# Editing a minibinder against a Microlunatus acetyltransferase

The target was an acetyltransferase (GNAT) family protein from Microlunatus.

Target sequence: MSVEVRVPRADEAEAVARCQLDCWRDAYAGLVDPARLGPSLDDVAANVERWHAILAGPARVRVAVEDGRLVGFATVRPGADGAPDHLAALYTRRAHWSTGLGQRLLDAVLGGAPATLRVFRDNERAVRFYARNGFVPDGYEGEEPHWGGVEIGMVRTGRSAHPR

Starting binder: MELREKPLAGSIQVSKKLAEELEKNKEEAKKFIKETLKEYFKKKGIEIKESDIRKLSFFIDEYSVIWFYGMVIGLFPEDADPRGIIIEVKE

Modelled complex:
């Protein structure tokens, strides 16, 4: 049962979009208001169009593949002019939680680079994962505009495999 | 450098206020993207007109980032690849 982490092909926008919707359902169904989440999960066509745009441009993307099916992905928007990268997404399907796959995706898409991210404050699993990877709260706290709930910002200044 | 048509793609970070305004009118958003790209290319020594940006598609994400793709016509080196555009609008 081997999981491959790789760059998605340009023709995989629909596959990644559907994986994202499945991952959102896995992660957020018990965390955010279902009346607000449900419409997002139903809008497949809009999500596919978003992924066409993401895959066409400067984002770094990695997908995790098991038996021909996408089971996770991660997306980084590179920073301009010395700004840190932004980790826009990091997801694995529920069956792959606590297996190390999320760590493999993070390492593949970001490495030890400085980065920012947003995460739901009440998503304790994700917050602990980012803390283990050197992210600390950066002081941002606000309502997530689509689904509601409180998001926090986190930042990492960079890390290497070894102390300097 | 020769007149060439190239794939175009990138992202533009804008303020939340501007993102909300652009969500209301897709044609205004396309005009904004084209004007922003015209300035971007001008700083790189490449003059383009808004009509040189073709087949433009975009969306605006929850972080007020405009993600766009399309085609651009201009005097480009053969190996130019304008699919890595990242712009920050200070507002």
């Amino acid at each position: 049962m081997s999981v491959e982490v790789r760059v998605p092909r340009a023709d995989e926008a629909e596959a990644v979009a559907r994986c994202q919707l499945d991952c959102w359902r896995d992660a957020y169904a018990g965390l955010v208001d279902p009346a607000r989440l449900g419409p997002s999960l139903d809008d497949v066509a809009a999500n596919v169009e978003r992924w066409h745009a993401i895959l066409a441009g400067p984002a770094r993307v990695r997908v995790a593949v098991e038996d021909g099916r996408l089971v996770g992905f991660a997306t980084v928007r590179p920073g301009a002019d010395g700004a840190p990268d932004h980790l826009a997404a990091l997801y694995t399907r529920r069956a792959h939680w606590s297996t190390g796959l999320g760590q493999r995706l993070l390492d593949a898409v970001l490495g030890g680079a400085p980065a920012t991210l947003r995460v739901f404050r009440d998503n304790e699993r994700a917050v602990r994962f980012y803390a283990r990877n050197g992210f600390v709260p950066d002081g941002y706290e606000g309502e997530e505009p689509h689904w509601g709930g409180v998001e926090i910002g986190m930042v990492r200044t960079g890390r290497s495999a070894h102390p300097r | 450098m020769e007149l060439r048509e190239k794939p175009l793609a990138g992202s533009i970070q804008v303020s939340k206020k501007l993102a909300e305004e652009l969500e209301k009118n897709k044609e205004e958003a396309k005009k904004f993207i084209k004007e922003t790209l015209k300035e971007y290319f001008k700083k790189k020594g490449i003059e383009i007109k808004e009509s040189d940006i073709r087949k433009l598609s975009f969306f605006i994400d929850e972080y007020s980032v405009i993600w766009f793709y399309g085609m651009v016509i201009g005097l480009f080196p053969e190996d130019a690849d304008p699919r890595g555009i990242i712009i920050e609008v200070k507002e």

All structures and binding outcomes here were predicted by computation, not measured.

## Trial 1: p.Ile12Tyr

The edit p.Ile12Tyr was predicted to be very harmful. Ile12, in the binder's first strand, had only grazed target Arg77, and with tyrosine the binder could not be placed reliably. So marginal a contact explained little, though the ring may have fitted the strand poorly.

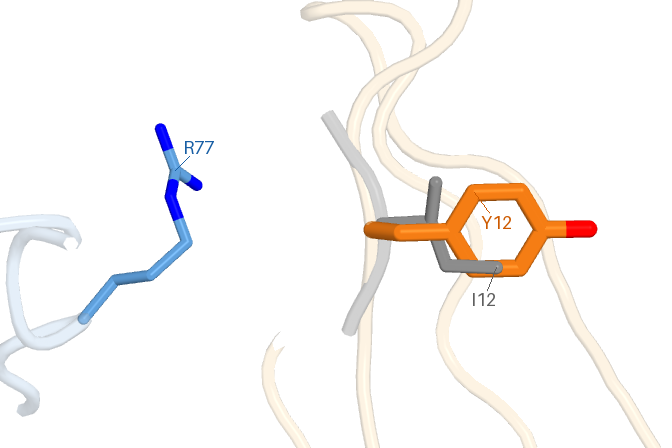
The p.Ile12Tyr edit near target Arg77, with the old side chain gray, the new one orange and target residues blue. Throughout, dashed lines are the polar contacts of just the one model drawn; some don't hold up in repeat predictions, and the text doesn't count them.

## Trial 2: p.Trp67Ile and p.Ile85Trp

Together, p.Trp67Ile and p.Ile85Trp gave a far poorer predicted binder. Trp67, in the third strand, had lain against target Ala59 and Arg77, while Ile85, in the fourth, had brushed target Pro58. No trustworthy complex emerged. Losing the broad indole was a plausible cause, but so was adding bulk at 85.

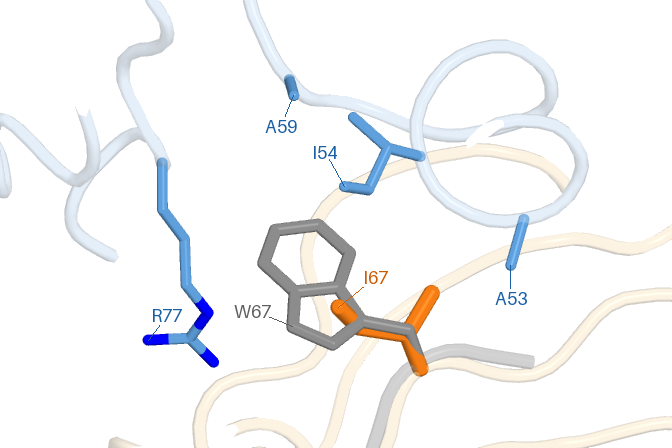
The p.Trp67Ile edit, overlaid on the earlier pose, with target Ala53, Ile54, Ala59 and Arg77.

## Trial 3: p.Ser11Asp and p.Ile12Glu

With p.Ser11Asp and p.Ile12Glu, the design was much less likely to bind, by the model. Binder Ser11 had hydrogen-bonded to target Arg77, which Ile12 skimmed. Acids might seem natural partners for arginine, but the binding mode became uncertain, perhaps because adjacent charges unsettled the first strand.

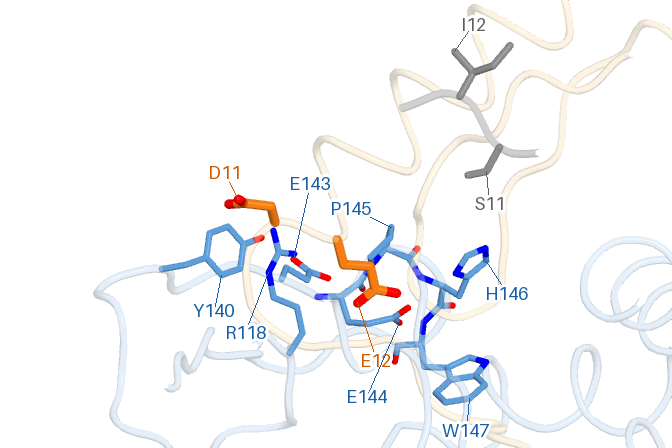
The p.Ser11Asp and p.Ile12Glu edits, overlaid on the earlier pose, with target residues including Arg118, Glu144, Pro145 and His146.

## Trial 4: p.Ala9Ile and p.Tyr69Asn

The variant carrying p.Ala9Ile and p.Tyr69Asn was predicted to bind far worse. Ala9, in the first strand, had touched target Ala56, and Tyr69, in the third, had covered the target helix at His52, Ala53 and Ala56. The variant found no convincing placement. Isoleucine may have crowded this patch, or asparagine left it uncovered.

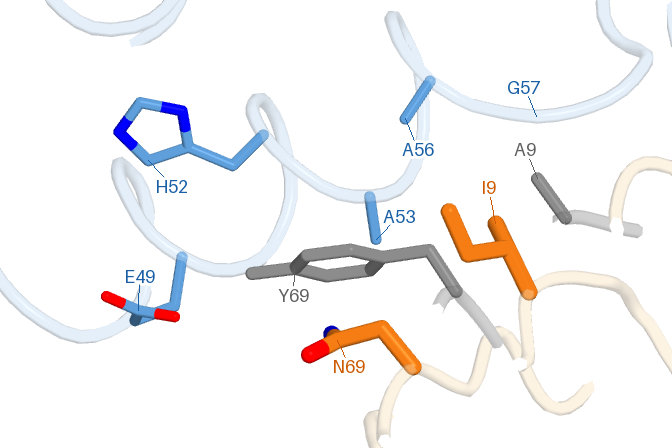
The p.Ala9Ile and p.Tyr69Asn edits near target His52, Ala53 and Ala56.

## Trial 5: p.Asp61Asn

The model judged p.Asp61Asn very harmful to binding. Asp61, in the binder's second strand, had only fringed target Arg50, yet the amide left the complex poorly defined. The charge may have mattered beside that arginine, although the contacts did not establish this.

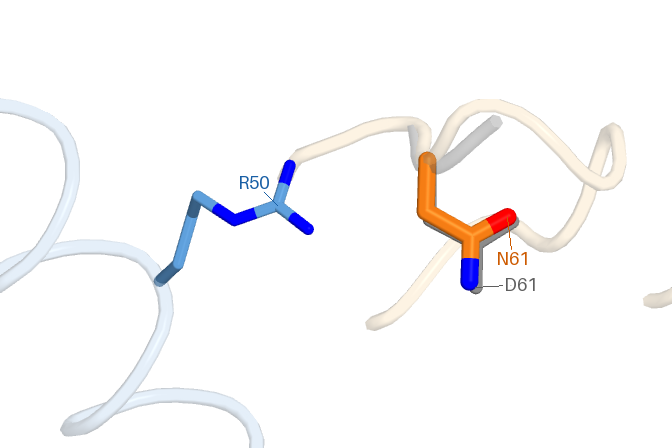
The p.Asp61Asn edit, overlaid on the earlier pose, near target Arg50.

## Trial 6: p.Glu62Pro

A far better predicted binder came from p.Glu62Pro. This loop position gave up a salt bridge with target Arg50, and the proline settled against target Pro145 and His146. Next door, binder Tyr63, originally against target Arg118, gained packing with target Pro145 and Glu151 and a hydrogen bond to the latter. Proline restricts the backbone and probably held the loop in a shape suited to this patch. The variant became the incumbent, the best design so far.

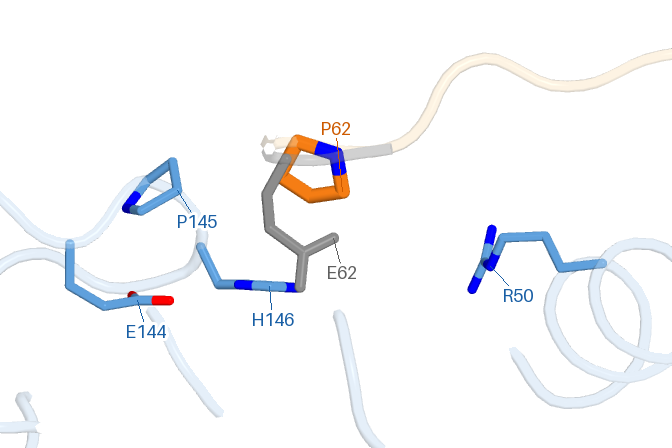
The p.Glu62Pro edit with target Arg50, Glu144, Pro145 and His146.

## Trial 7: p.Gly84Ser

The design with p.Gly84Ser was predicted to bind better and became the incumbent. Both residues in this binder loop made only glancing contact with target Pro58, so the interface offered no explanation. Serine may have steadied the backbone.

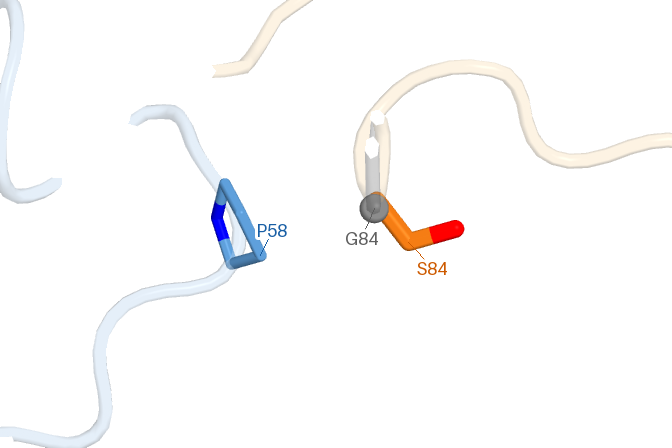
The p.Gly84Ser edit beside target Pro58.

## Trial 8: p.Ser11Phe and p.Pro82Val

Combining p.Ser11Phe with p.Pro82Val made binding much less likely, by the model. Binder Ser11 by then only grazed target Arg77, whereas phenylalanine reached target Pro58, Ala59, Arg77 and Pro78. Loop position 82 had no lasting target contact either way. Binder Asp61 gained a salt bridge to target Arg77, but binder Tyr63 traded target Pro145 and Glu151 for target His86. That rearrangement may have outweighed the new packing.

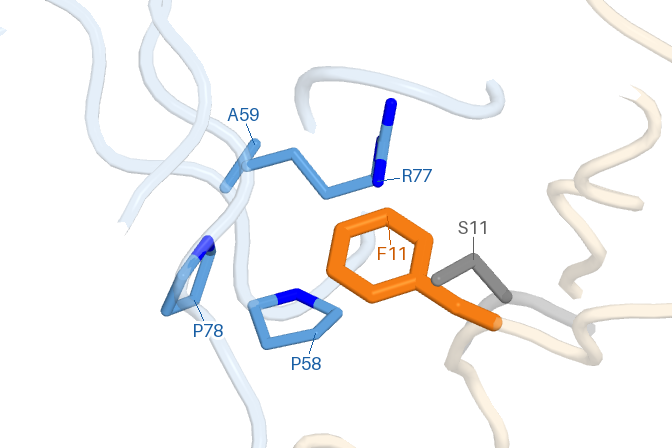
The p.Ser11Phe edit with target Pro58, Ala59, Arg77 and Pro78.

## Trial 9: p.Phe59Trp and p.Tyr69Val

The pair p.Phe59Trp and p.Tyr69Val was predicted to be very harmful. Binder Phe59, in the second strand, had rested on target Arg50, Ala53 and Ile54, along the helix that binder Tyr69 also covered. With one ring enlarged and the other removed, no dependable complex was found. Either edit could have spoiled the fit.

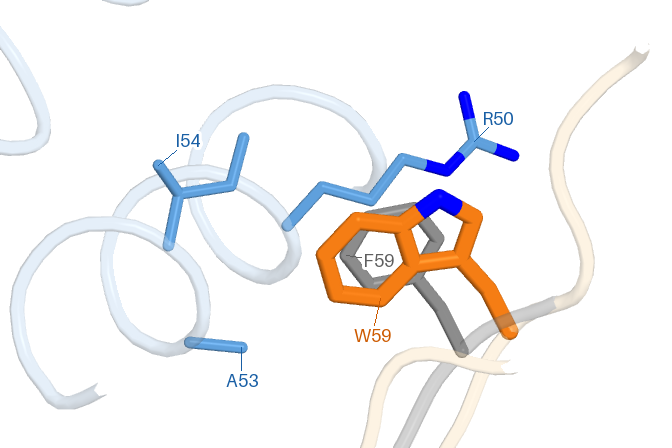
The p.Phe59Trp edit with target Arg50, Ala53 and Ile54.

## Trial 10: p.Lys16Glu

Introducing p.Lys16Glu gave a poorer predicted binder. Neither residue at this site in the binder's first helix consistently touched the target, yet binder Tyr63 lost its packing against target Pro145 and Glu151. The charge reversal presumably acted indirectly.

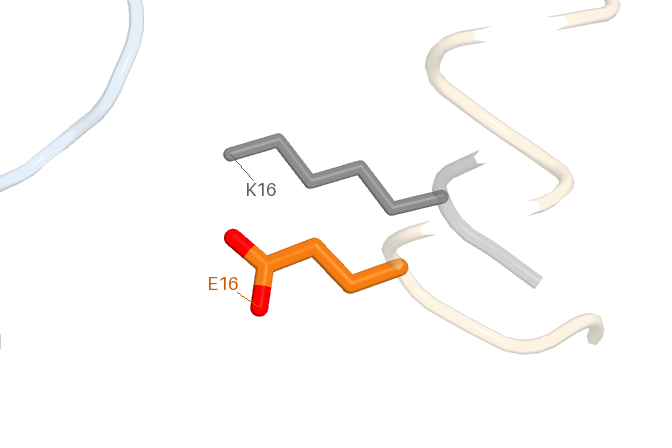
The p.Lys16Glu edit, with no target residue near enough to draw.

## Trial 11: p.Ser11Phe and p.Gln13Glu

With p.Ser11Phe and p.Gln13Glu, the design was more likely to bind, by the model. Both first-strand residues had merely brushed target Arg77. Now Phe11 lay against target Pro58, Arg77 and Pro78, and Glu13 formed a salt bridge with Arg77. The ring plausibly covered the prolines and the arginine's aliphatic stem while the acid met its charge. Unlike in trial 8, binder Tyr63 kept its partners. Neither edit was tested alone, and both passed into the new incumbent.

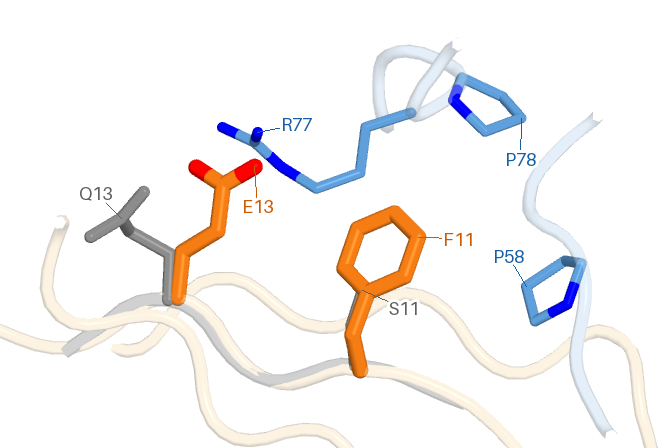
The p.Ser11Phe and p.Gln13Glu edits with target Pro58, Arg77 and Pro78.

## Trial 12: p.Tyr63Asp and p.Tyr69Asp

The design bearing p.Tyr63Asp and p.Tyr69Asp was predicted to bind worse. Binder Asp63 formed a salt bridge with target Arg77, replacing tyrosine's contacts with target Pro145, His146 and Glu151. Binder Asp69 only skimmed target Ala53 and Ala56, and binder Pro62 left target Pro145. The new ion pair apparently could not repay the lost aromatic surface.

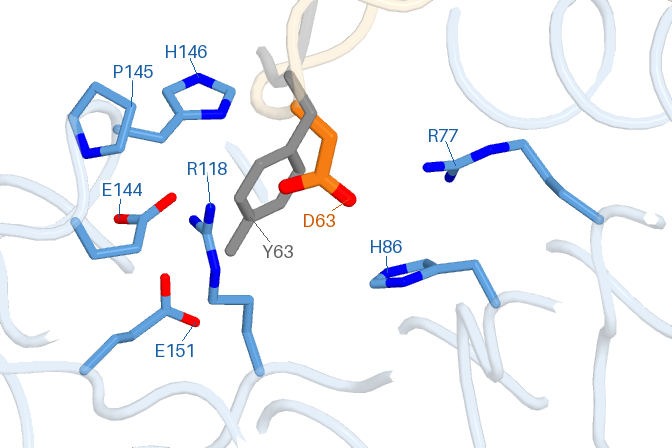
The p.Tyr63Asp edit with target residues including Arg77, Pro145, His146 and Glu151.

## Trial 13: p.Phe11Tyr and p.Arg83Pro

A much poorer predicted binder resulted from p.Phe11Tyr and p.Arg83Pro. Binder Tyr11 still lay against target Pro58 and Arg77, but exchanged packing with target Pro78 for a hydrogen bond to its backbone. Loop residue 83 lost its light contact with target Ala56, Gly57 and Pro58, and binder Tyr69 slipped off target His52. The hydroxyl or the proline might have disturbed the seating.

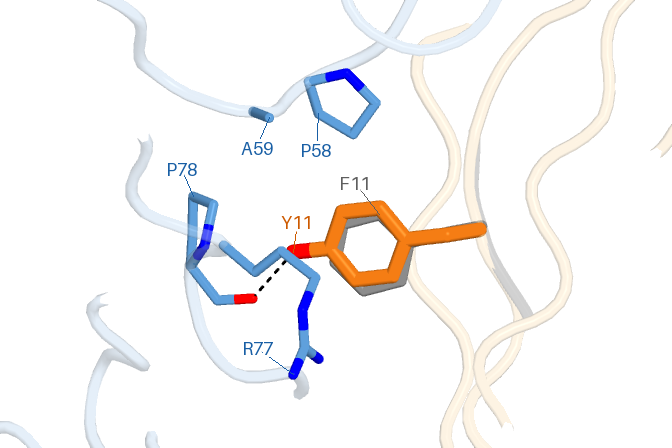
The p.Phe11Tyr edit with target Pro58, Ala59, Arg77 and Pro78.

## Trial 14: p.Tyr69Phe and p.Ser84Met

The edits p.Tyr69Phe and p.Ser84Met were jointly predicted to be very harmful. Binder Phe69 kept target His52, Ala53 and Ala56, and Met84 pressed more fully against target Pro58. Binder Ser57 gained a hydrogen bond to target Glu49, and binder Asp61 a salt bridge to target Arg77. However, binder Tyr63 again lost its packing with target Pro145 and Glu151, perhaps the costlier change.

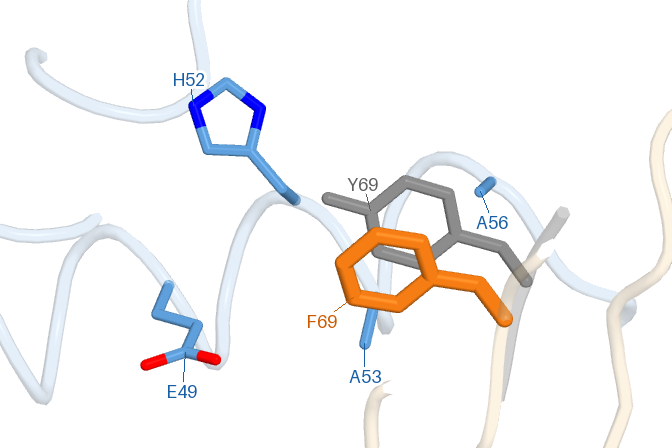
The p.Tyr69Phe edit with target Glu49, His52, Ala53 and Ala56.

## Trial 15: p.Tyr69Lys

On its own, p.Tyr69Lys made the design far less likely to bind, by the model. Lysine scarcely reached target His52, Ala53 and Ala56, and the binder shifted. Binder Phe59 came off target Ala53 and Ile54, and binder Pro62 off target Pro145. A flexible, charged chain seemed a poor substitute for a ring on this shallow helical surface.

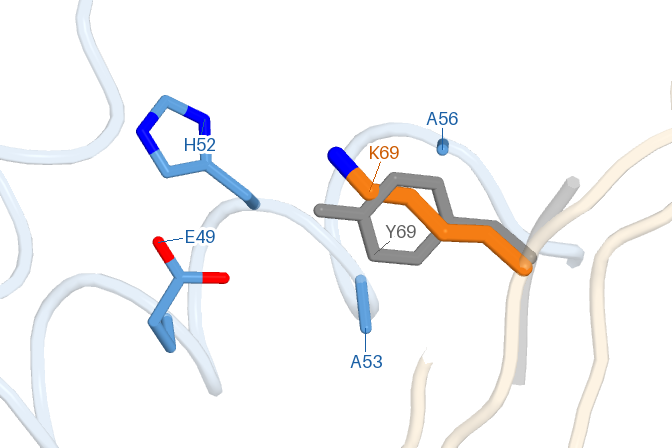
The p.Tyr69Lys edit with target Glu49, His52, Ala53 and Ala56.

## Trial 16: p.Phe59Tyr

With p.Phe59Tyr, the binder was predicted to bind worse. The ring kept target Arg50 but lost target Ala53 and Ile54, suggesting that this nonpolar patch accommodated a hydroxyl poorly.

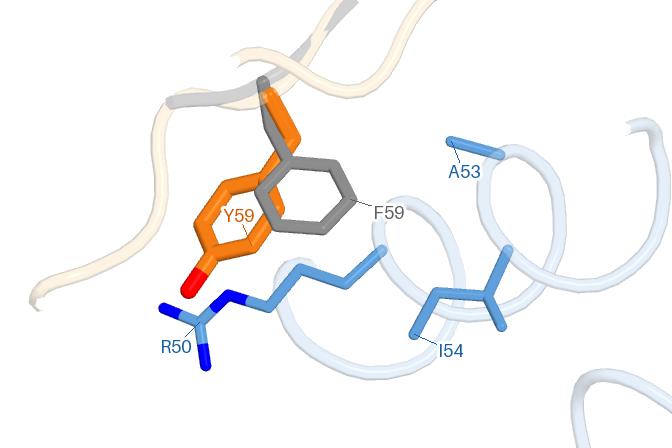
The p.Phe59Tyr edit with target Arg50, Ala53 and Ile54.

## The final design

The best design was the incumbent from trial 11, carrying p.Ser11Phe, p.Gln13Glu, p.Glu62Pro and p.Gly84Ser. It was predicted to bind far better than the start, with a confidently modelled interface.

Final binder: MELREKPLAGFIEVSKKLAEELEKNKEEAKKFIKETLKEYFKKKGIEIKESDIRKLSFFIDPYSVIWFYGMVIGLFPEDADPRSIIIEVKE

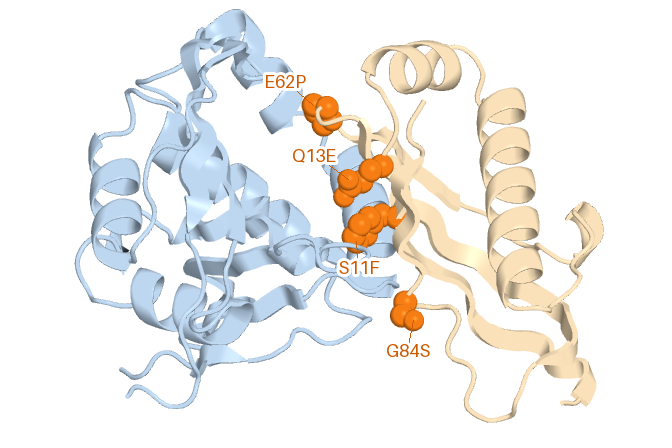
The final complex, with the target pale blue, the binder pale orange and side chains differing from the start as orange spheres.

## What this target wants

The predictions favored aromatic cover for the target helix: binder Phe59 on Arg50, Ala53 and Ile54, and binder Tyr69 on His52, Ala53 and Ala56, with the small binder Ala9 alongside. Around target Arg77, they favored binder Phe11 together with acidic Glu13, supported by nonpolar Val65 and Trp67, while binder Ile86 covered target Pro58, Pro78 and Ala80. At target Pro145 and His146, they favored rigid binder Pro62 beside Tyr63, which also hydrogen-bonded to target Glu151. Serine was preferred to glycine at binder position 84.

The single edits to avoid, by the model, were tyrosine at binder position 12 or 59, glutamate at 16, asparagine at 61 and lysine at 69. Added contacts alone were a poor guide: every variant that gained a salt bridge while loosening binder Tyr63 from its patch was a poorer predicted binder.